Editing a minibinder against a Knr4/Smi1-like protein

The target is a Knr4/Smi1-like domain-containing protein from Burkholderiaceae.

Target sequence: MTEAAPEWFAAWFKSKFQMPVPEAFGDYLSKHPNGLWSQAGSLWKADDIIDATEERDLQDKGVCMIGTTAFEAIFLLRARDGRVFAVDKFDYSQVDAWFSGLDSCICLLDFEEVPARQG

Starting binder: MKIYVLEKEGVNAFLIKTKDGELYLAVNFREPGKPPVKYVTKVESKESAYEFVEELIEKEGKLAENIADIFPEIIKNADNIDEKIEEKKKDWLS

Predicted structure:
């Protein structure tokens, strides 16, 4: 059973993107109120996502900054379709991965034996 | 590190290319009401990838039929993962 994002986050998301919170993102926020940590990367809690996104004006690009990898990349969630991209933190045009949604991204983070240290 | 994501109902497959050029295939089987089942292998050749998929089919049965359906794309993309990622990034910034 999926659960919804906190109402205050959904209101923020709607105000910034004119979109509802994507289903997989809302489910993540409700199930991981303190974020999710793995060896391959981290996803942040809702208020940290808001802070990181606003500090960088990423709402102007239609994306949230939702976490980081262990490899100098960041996770960006695109508001219009809920797709998640792993991009270089210094050059967003350098795409390492894209996912259909946050649930797919979380599946990858759950692989602890992925060779994160090598690349 | 480059990651190509392949999805079919109940299966997520991740084709992972490290900075050193090593290639890994990670597969997650998801069934409602069951914990996910995960497998990872280093892809050293087409033959090792075929052997891995055959083992998955033996172990996971009907659910693994979805990995067999996407397996030709897995093999095709193993040789040109960077090109496939470049194709997708045009959508990202537009």
């Amino acid at each position: 059973m999926t659960e919804a994002a906190p109402e205050w986050f959904a209101a923020w998301f709607k105000s910034k993107f004119q979109m509802p919170v994507p289903e997989a993102f809302g489910d993540y926020l409700s199930k991981h109120p303190n974020g999710l940590w793995s060896q391959a990367g981290s996803l942040w809690k809702a208020d940290d996502i808001i802070d990181a996104t606003e500090e960088r004006d990423l709402q102007d690009k239609g994306v949230c900054m939702i976490g980081t990898t262990a490899f100098e990349a960041i996770f960006l969630l695109r508001a219009r379709d809920g797709r998640v991209f792993a991009v270089d933190k210094f050059d967003y045009s350098q795409v390492d991965a894209w996912f259909s949604g946050l649930d797919s991204c979380i599946c990858l983070l759950d692989f602890e034996e992925v060779p994160a240290r090598q690349g | 590190m480059k990651i190509y994501v392949l999805e079919k109902e109940g299966v997520n497959a991740f084709l992972i290319k490290t900075k050193d050029g090593e290639l890994y295939l990670a597969v997650n089987f998801r069934e409602p009401g069951k914990p996910p089942v995960k497998y990872v292998t280093k892809v050293e050749s087409k033959e090792s990838a075929y052997e891995f998929v055959e083992e998955l089919i033996e172990k996971e049965g009907k659910l693994a039929e979805n990995i067999a359906d996407i397996f030709p794309e897995i093999i095709k993309n193993a040789d040109n993962i960077d090109e496939k990622i470049e194709e997708k990034k045009k959508d990202w910034l537009s």

All structures and binding changes here are computational predictions, and none was measured in the lab.

Design 1 makes the binder edits Lys2Trp, Asp20Tyr and Tyr24Glu, and is expected to be a much weaker binder than the start. Originally, Lys2 in the first strand forms a salt bridge with target Asp96 and a hydrogen bond to the backbone of target Val95. Binder Tyr24 rests on target Pro115, while binder Asp20 only grazes the target. The edited binder cannot be placed reliably. Tryptophan cannot keep the salt bridge, but any of the edits could be responsible.

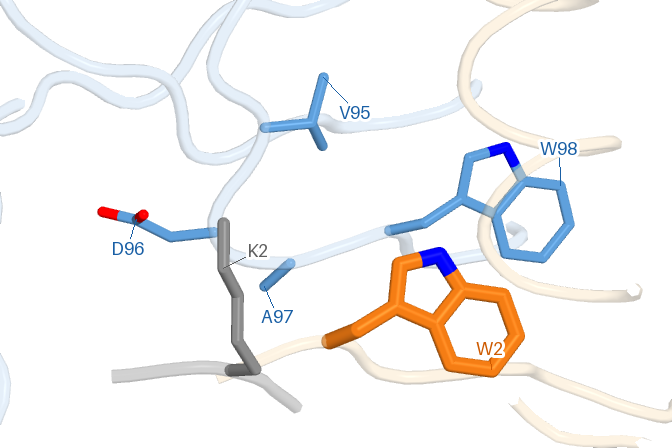
Lys2Trp, with the old side chain in gray, the new one in orange, and target Val95, Asp96, Ala97 and Trp98 in blue. Only one of the repeated predictions is pictured each time, with dashes for its possible hydrogen bonds; the description keeps to bonds found in a majority of the models.

Design 2 tries Val27Leu and is expected to bind about as well as the start, which remains the running best. Either side chain at this third-strand position only brushes target Phe111, so the extra carbon apparently finds nothing useful to fill.

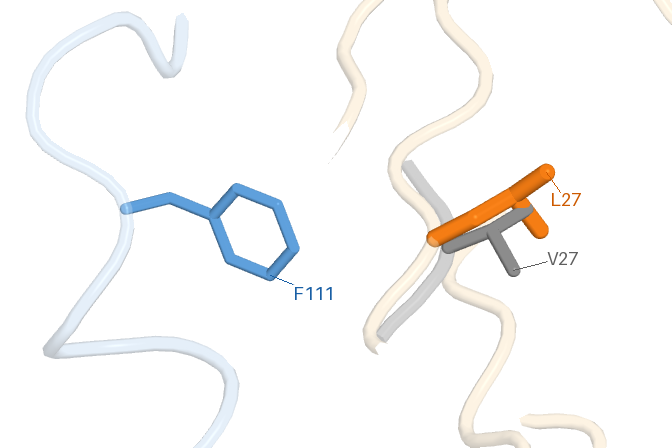
Val27Leu beside target Phe111.

Design 3 pairs Tyr24Leu with Lys89Met, and predicted binding is essentially unchanged, so neither is kept. Leu24 loses the tyrosine's contact with target Pro115. In the binder's third helix, Lys89 touches target Val95 and hydrogen-bonds to the backbone of target Ser93, whereas methionine lies against target Phe85, Val95 and Trp98. Binder Asp91 also loses its bonds to target Arg78. Gains and losses may be cancelling.

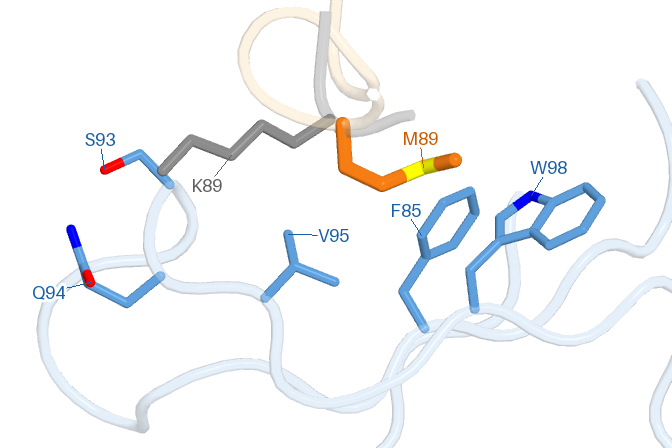
Lys89Met with target Phe85, Ser93, Val95 and Trp98.

With Phe14Asn alone, design 4 is expected to be a far weaker binder. Phe14 projects from the second strand into a hydrophobic patch formed by target Phe99, Cys107, Leu108 and Phe111. With asparagine there, no dependable complex emerges. A small polar amide presumably cannot replace the ring's broad nonpolar surface, and here the loss belongs to a single edit.

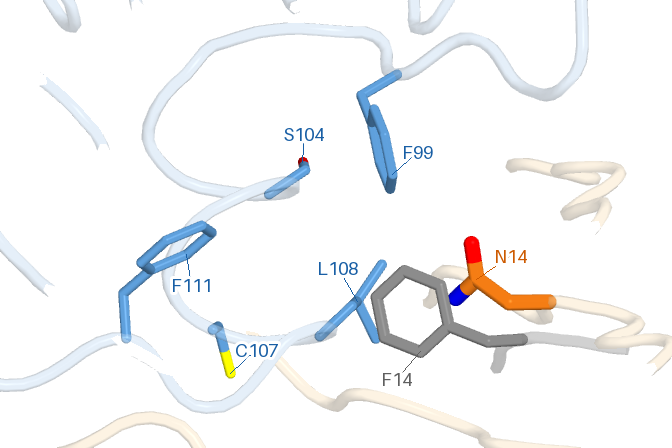
Phe14Asn among target Phe99, Cys107, Leu108 and Phe111.

Design 5 combines Lys19Tyr, Ile85Tyr and Trp92Val, and the expected result is a weaker binder. Trp92, near the binder's C-terminus, sits against target Val63, Leu76, Phe85, Val87 and Val95 and hydrogen-bonds to the backbone of target Tyr92. Of these, valine reaches only Phe85 and Val87. Binder Tyr85 extends the isoleucine's contact from target Val95 through Trp98, but binder Tyr19 gives up target Gly119 and binder Lys2 loses its polar bonds. Shrinking Trp92 is a plausible cause, though it is not isolated.

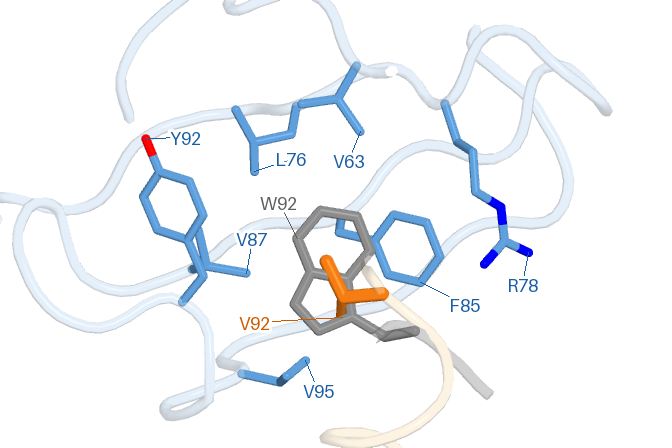
Trp92Val with target Val63, Leu76, Phe85, Val87 and Tyr92.

Phe14Met, Lys88Val and Lys89Ile make up design 6, which is expected to be a much weaker binder. The original residues engage the target's Phe99 patch, Trp98, and Ser93 and Val95, respectively. The new arrangement is too uncertain to read contacts from. Flexible methionine may be a poor substitute for a flat ring, although the helix edits could also contribute.

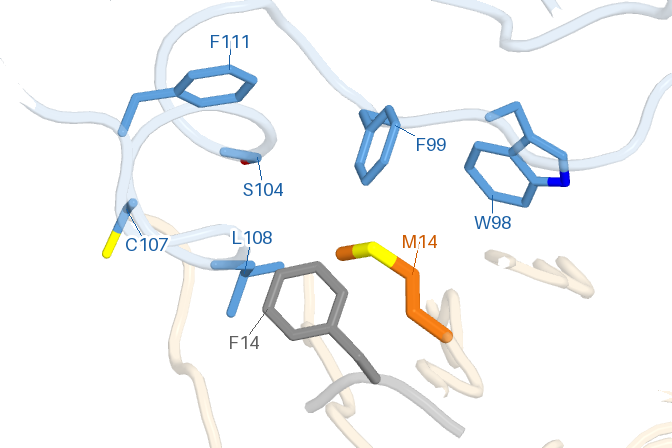
Phe14Met with target Phe99, Cys107, Leu108 and Phe111.

Design 7 carries only Lys89Thr and is expected to be a stronger binder, making it the running best. Threonine trades the hydrogen bond to target Ser93 for contact with target Phe85 and Trp98, while still touching Val95. Binder Leu93 now meets target Lys61 and Tyr92, although binder Asp91 releases target Arg78 and binder Trp92 leaves target Val95. A short, uncharged side chain probably suits this nonpolar surface better than lysine. Methionine reaches the same residues in design 3 without a net gain, perhaps because Tyr24Leu offsets it.

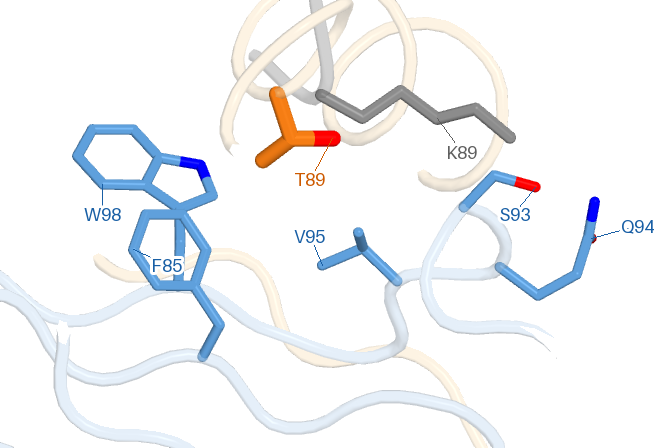
Lys89Thr with target Phe85, Ser93, Val95 and Trp98.

Design 8 applies Ile74Val, Thr89Lys and Trp92Leu to that running best, and a far weaker binder is expected. Binder position 74 has no lasting target contact either way. Lysine returns to target Ser93, undoing the previous gain, and binder Leu93 loses its new contacts. Leu92 touches only target Phe85, without the tryptophan's wider packing or its hydrogen bonds to target Arg78 and Tyr92. Leucine seems too small for this site, though the reversion probably shares the blame.

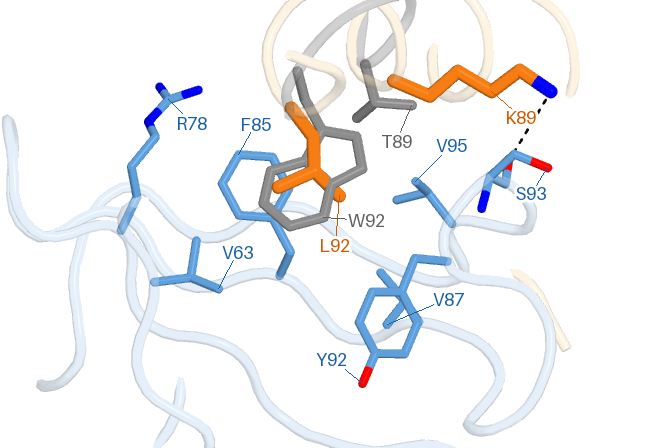
Trp92Leu and Thr89Lys with target Val63, Arg78, Phe85, Val87, Tyr92 and Ser93.

In design 9, Ala49Leu and Pro72Glu give what is expected to be a stronger binder, and both join Thr89 in the running best. They lie in the binder's first and second helices, with no persistent target contact before or after. Binder Lys38 loses a hydrogen bond to the backbone of target Asp110, so the contacts do not explain the gain. Replacing a helical proline or improving internal packing might steady the fold.

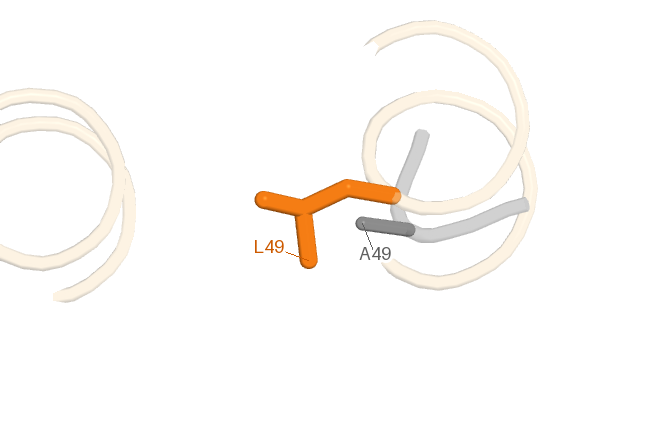
Ala49Leu, with no target residue near enough to draw.

Design 10, with Asn12Asp and Ile16Ala in the second strand, is expected to be a weaker binder than the running best. Aspartate touches target Cys107 just as asparagine does. Alanine, however, cannot reach target Val114, and binder Ile3 loses contact with target Ala97. Reduced hydrophobic packing could account for this, as could adding negative charge against an acidic target.

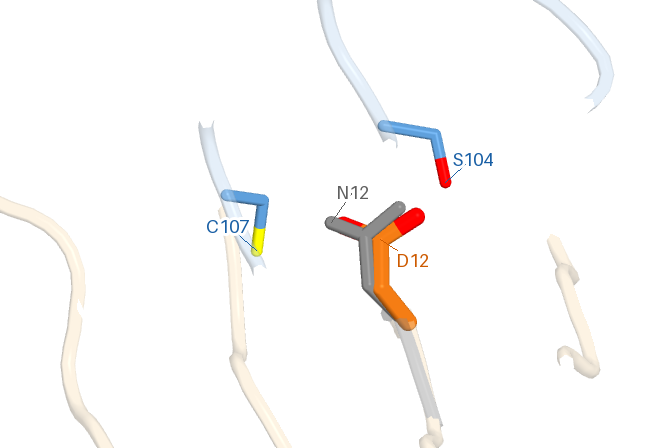
Asn12Asp near target Ser104 and Cys107.

Design 11 edits the same strand with Asn12Tyr and Phe14Val, and is expected to be a much weaker binder. Tyr12 keeps target Cys107 and adds Ser104, but Val14 merely skims target Leu108, abandoning the rest of the phenylalanine's patch. Binder Ile16 and Asn28 also lose target Val114 and Cys107, respectively. Alongside the asparagine and methionine variants, this suggests that position 14 needs the ring's size and shape as well as hydrophobicity.

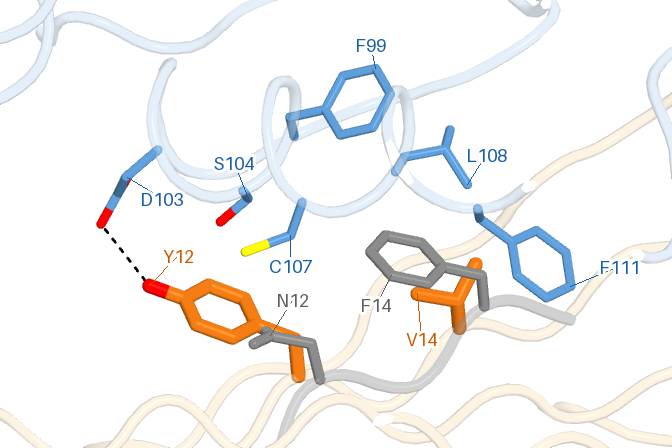
Phe14Val and Asn12Tyr with target Phe99, Ser104, Cys107, Leu108 and Phe111.

For design 12, Glu7Lys plus Phe14Asn, the expectation is a far weaker binder. Binder Glu7 hydrogen-bonds to target Ser100 and Ser104 in the running best, while the edited binder has no trustworthy placement. Since Phe14Asn has that effect alone in design 4, little can be learned about lysine at position 7.

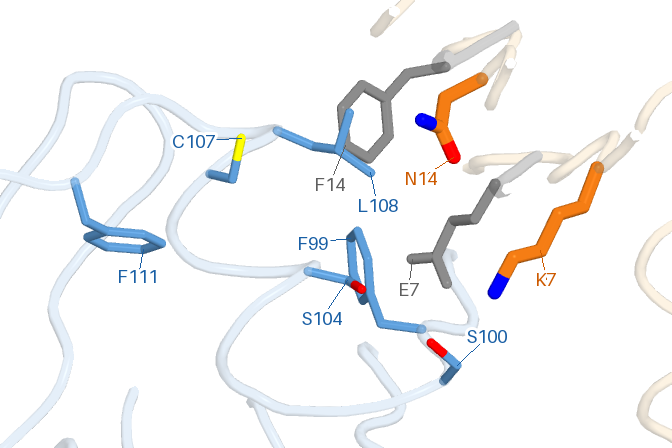
Phe14Asn and Glu7Lys with target Phe99, Ser100, Ser104 and Phe111.

Design 13 introduces Ile3Leu, Val5Gly and Thr89Ile and is expected to be a weaker binder. Beforehand, binder Ile3 pairs backbone to backbone with target Asp96, and binder Val5 leans on target Phe99. Afterwards the binder docks differently, with Leu3 on target Phe111 and neither Gly5 nor Ile89 holding a steady contact. Glycine removes a side chain and tends to destabilize strands, which may loosen the pairing, but the edits cannot be separated.

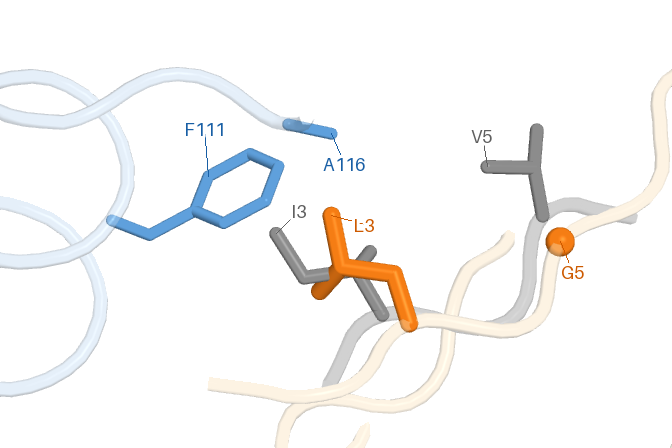
Ile3Leu and Val5Gly near target Phe111 and Ala116, with the old binder overlaid on the new pose.

Met1Tyr and Trp92Ile come together in design 14, expected to be a much weaker binder. The binding orientation shifts here too. Binder residue 1 moves from target Phe71 to Phe111, and Ile92 keeps none of the tryptophan's contacts. Valine, leucine and isoleucine at position 92 all accompany predicted losses, which points to a need for the large indole ring, although each comes with other edits.

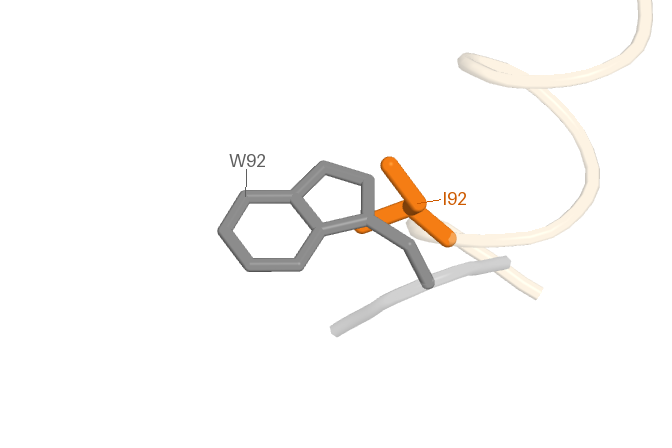
Trp92Ile, with the old binder overlaid on the new pose and no target residue within drawing range.

Design 15 brings in Phe29Val, Thr41Ile and Tyr50Phe. It is expected to be a stronger binder and becomes the running best. These positions, in the third strand, fourth strand and first helix, have no sustained target contact in either version. Binder Lys38 regains its hydrogen bond to the backbone of target Asp110. Valine and isoleucine favor strands and might better support the binding sheet, but the contacts offer little explanation and single out no edit.

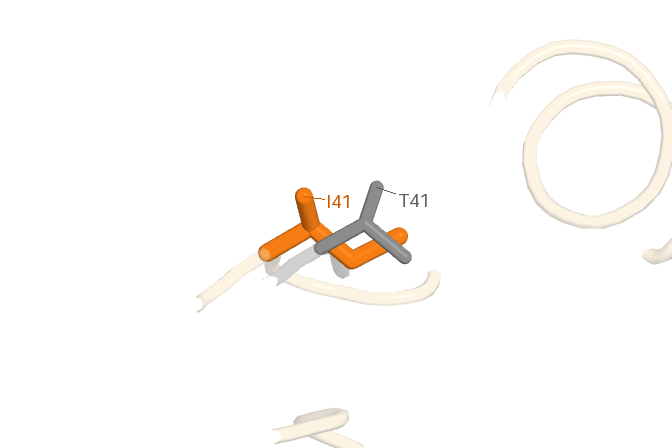
Thr41Ile, with no target residue close enough to show.

Design 16 tests Met1Gly, Ile16Val and Lys38Glu, and is expected to be a far weaker binder. Glu38 still touches target Phe111 but loses the lysine's salt bridge and hydrogen bond to target Asp110. Gly1 gives up target Phe71, while Val16 picks up target Ala116. Placing a negative charge near that aspartate is a likely penalty, possibly compounded by losing the methionine.

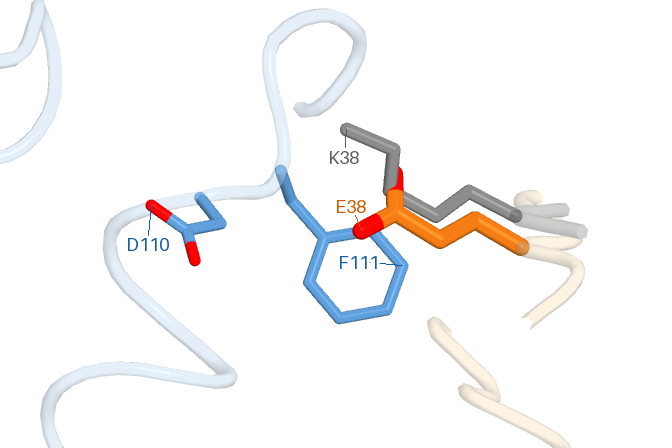
Lys38Glu beside target Asp110 and Phe111.

Design 17 makes the edits Ile3Val, Thr18Ser and Lys38Arg, and a weaker binder is expected. Val3 retains the backbone pairing with target Asp96 and adds contact with target Ala97 and Leu108. Ser18 loses a faint touch on target Pro115. Arg38 preserves the salt bridge to target Asp110 but not the hydrogen bond to its backbone. Geometry may matter as well as charge, though these small differences do not clearly explain the result.

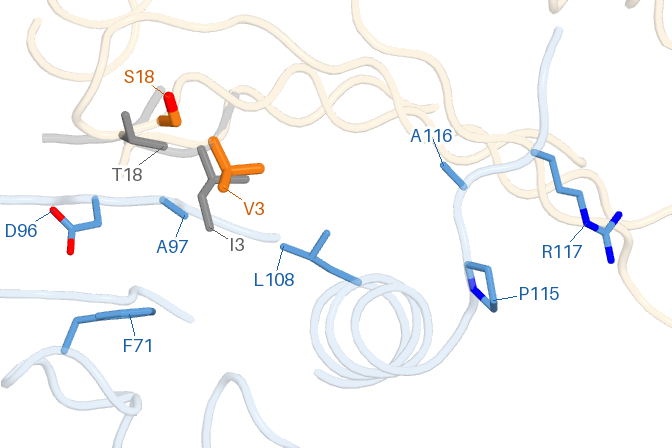
Ile3Val and Thr18Ser with target Asp96, Ala97, Leu108 and Pro115.

The overall best is design 15, carrying Phe29Val, Thr41Ile, Ala49Leu, Tyr50Phe, Pro72Glu and Lys89Thr. It is expected to be a much stronger binder than the start, and its interface is modelled with confidence.

Final binder: MKIYVLEKEGVNAFLIKTKDGELYLAVNVREPGKPPVKYVIKVESKESLFEFVEELIEKEGKLAENIADIFEEIIKNADNIDEKIEEKTKDWLS

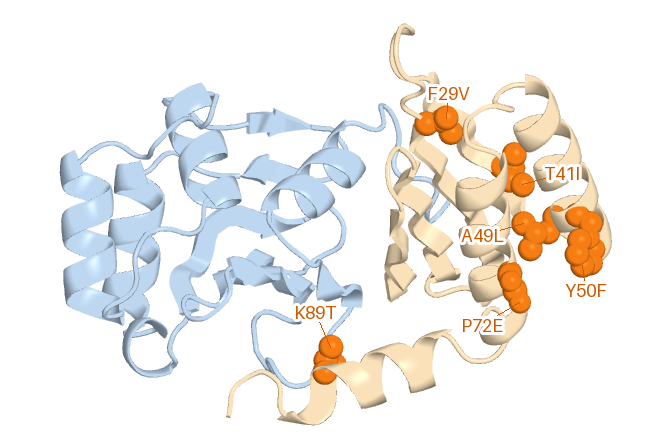
The final complex, with the target in pale blue, the binder in pale orange and side chains that differ from the start as orange spheres.

For this target, the predictions favor large aromatic anchors on two hydrophobic patches. Binder Phe14 covers target Phe99, Cys107, Leu108 and Phe111, and binder Trp92 covers target Val63, Leu76, Phe85 and Val87. At binder position 89, they prefer compact, uncharged threonine to lysine against target Phe85, Val95 and Trp98.

Around those anchors, the predictions favor keeping the binder's first strand in place, with Ile3 paired to target Asp96 and Val5 on target Phe99, and keeping a positive binder Lys38 beside target Asp110. Edits away from the interface are also worth exploring, since they may support the fold. The things to avoid, mostly inferred from combined edits, are smaller or nonaromatic residues at binder positions 14 and 92, glycine within the first strand, and negative charge at position 38.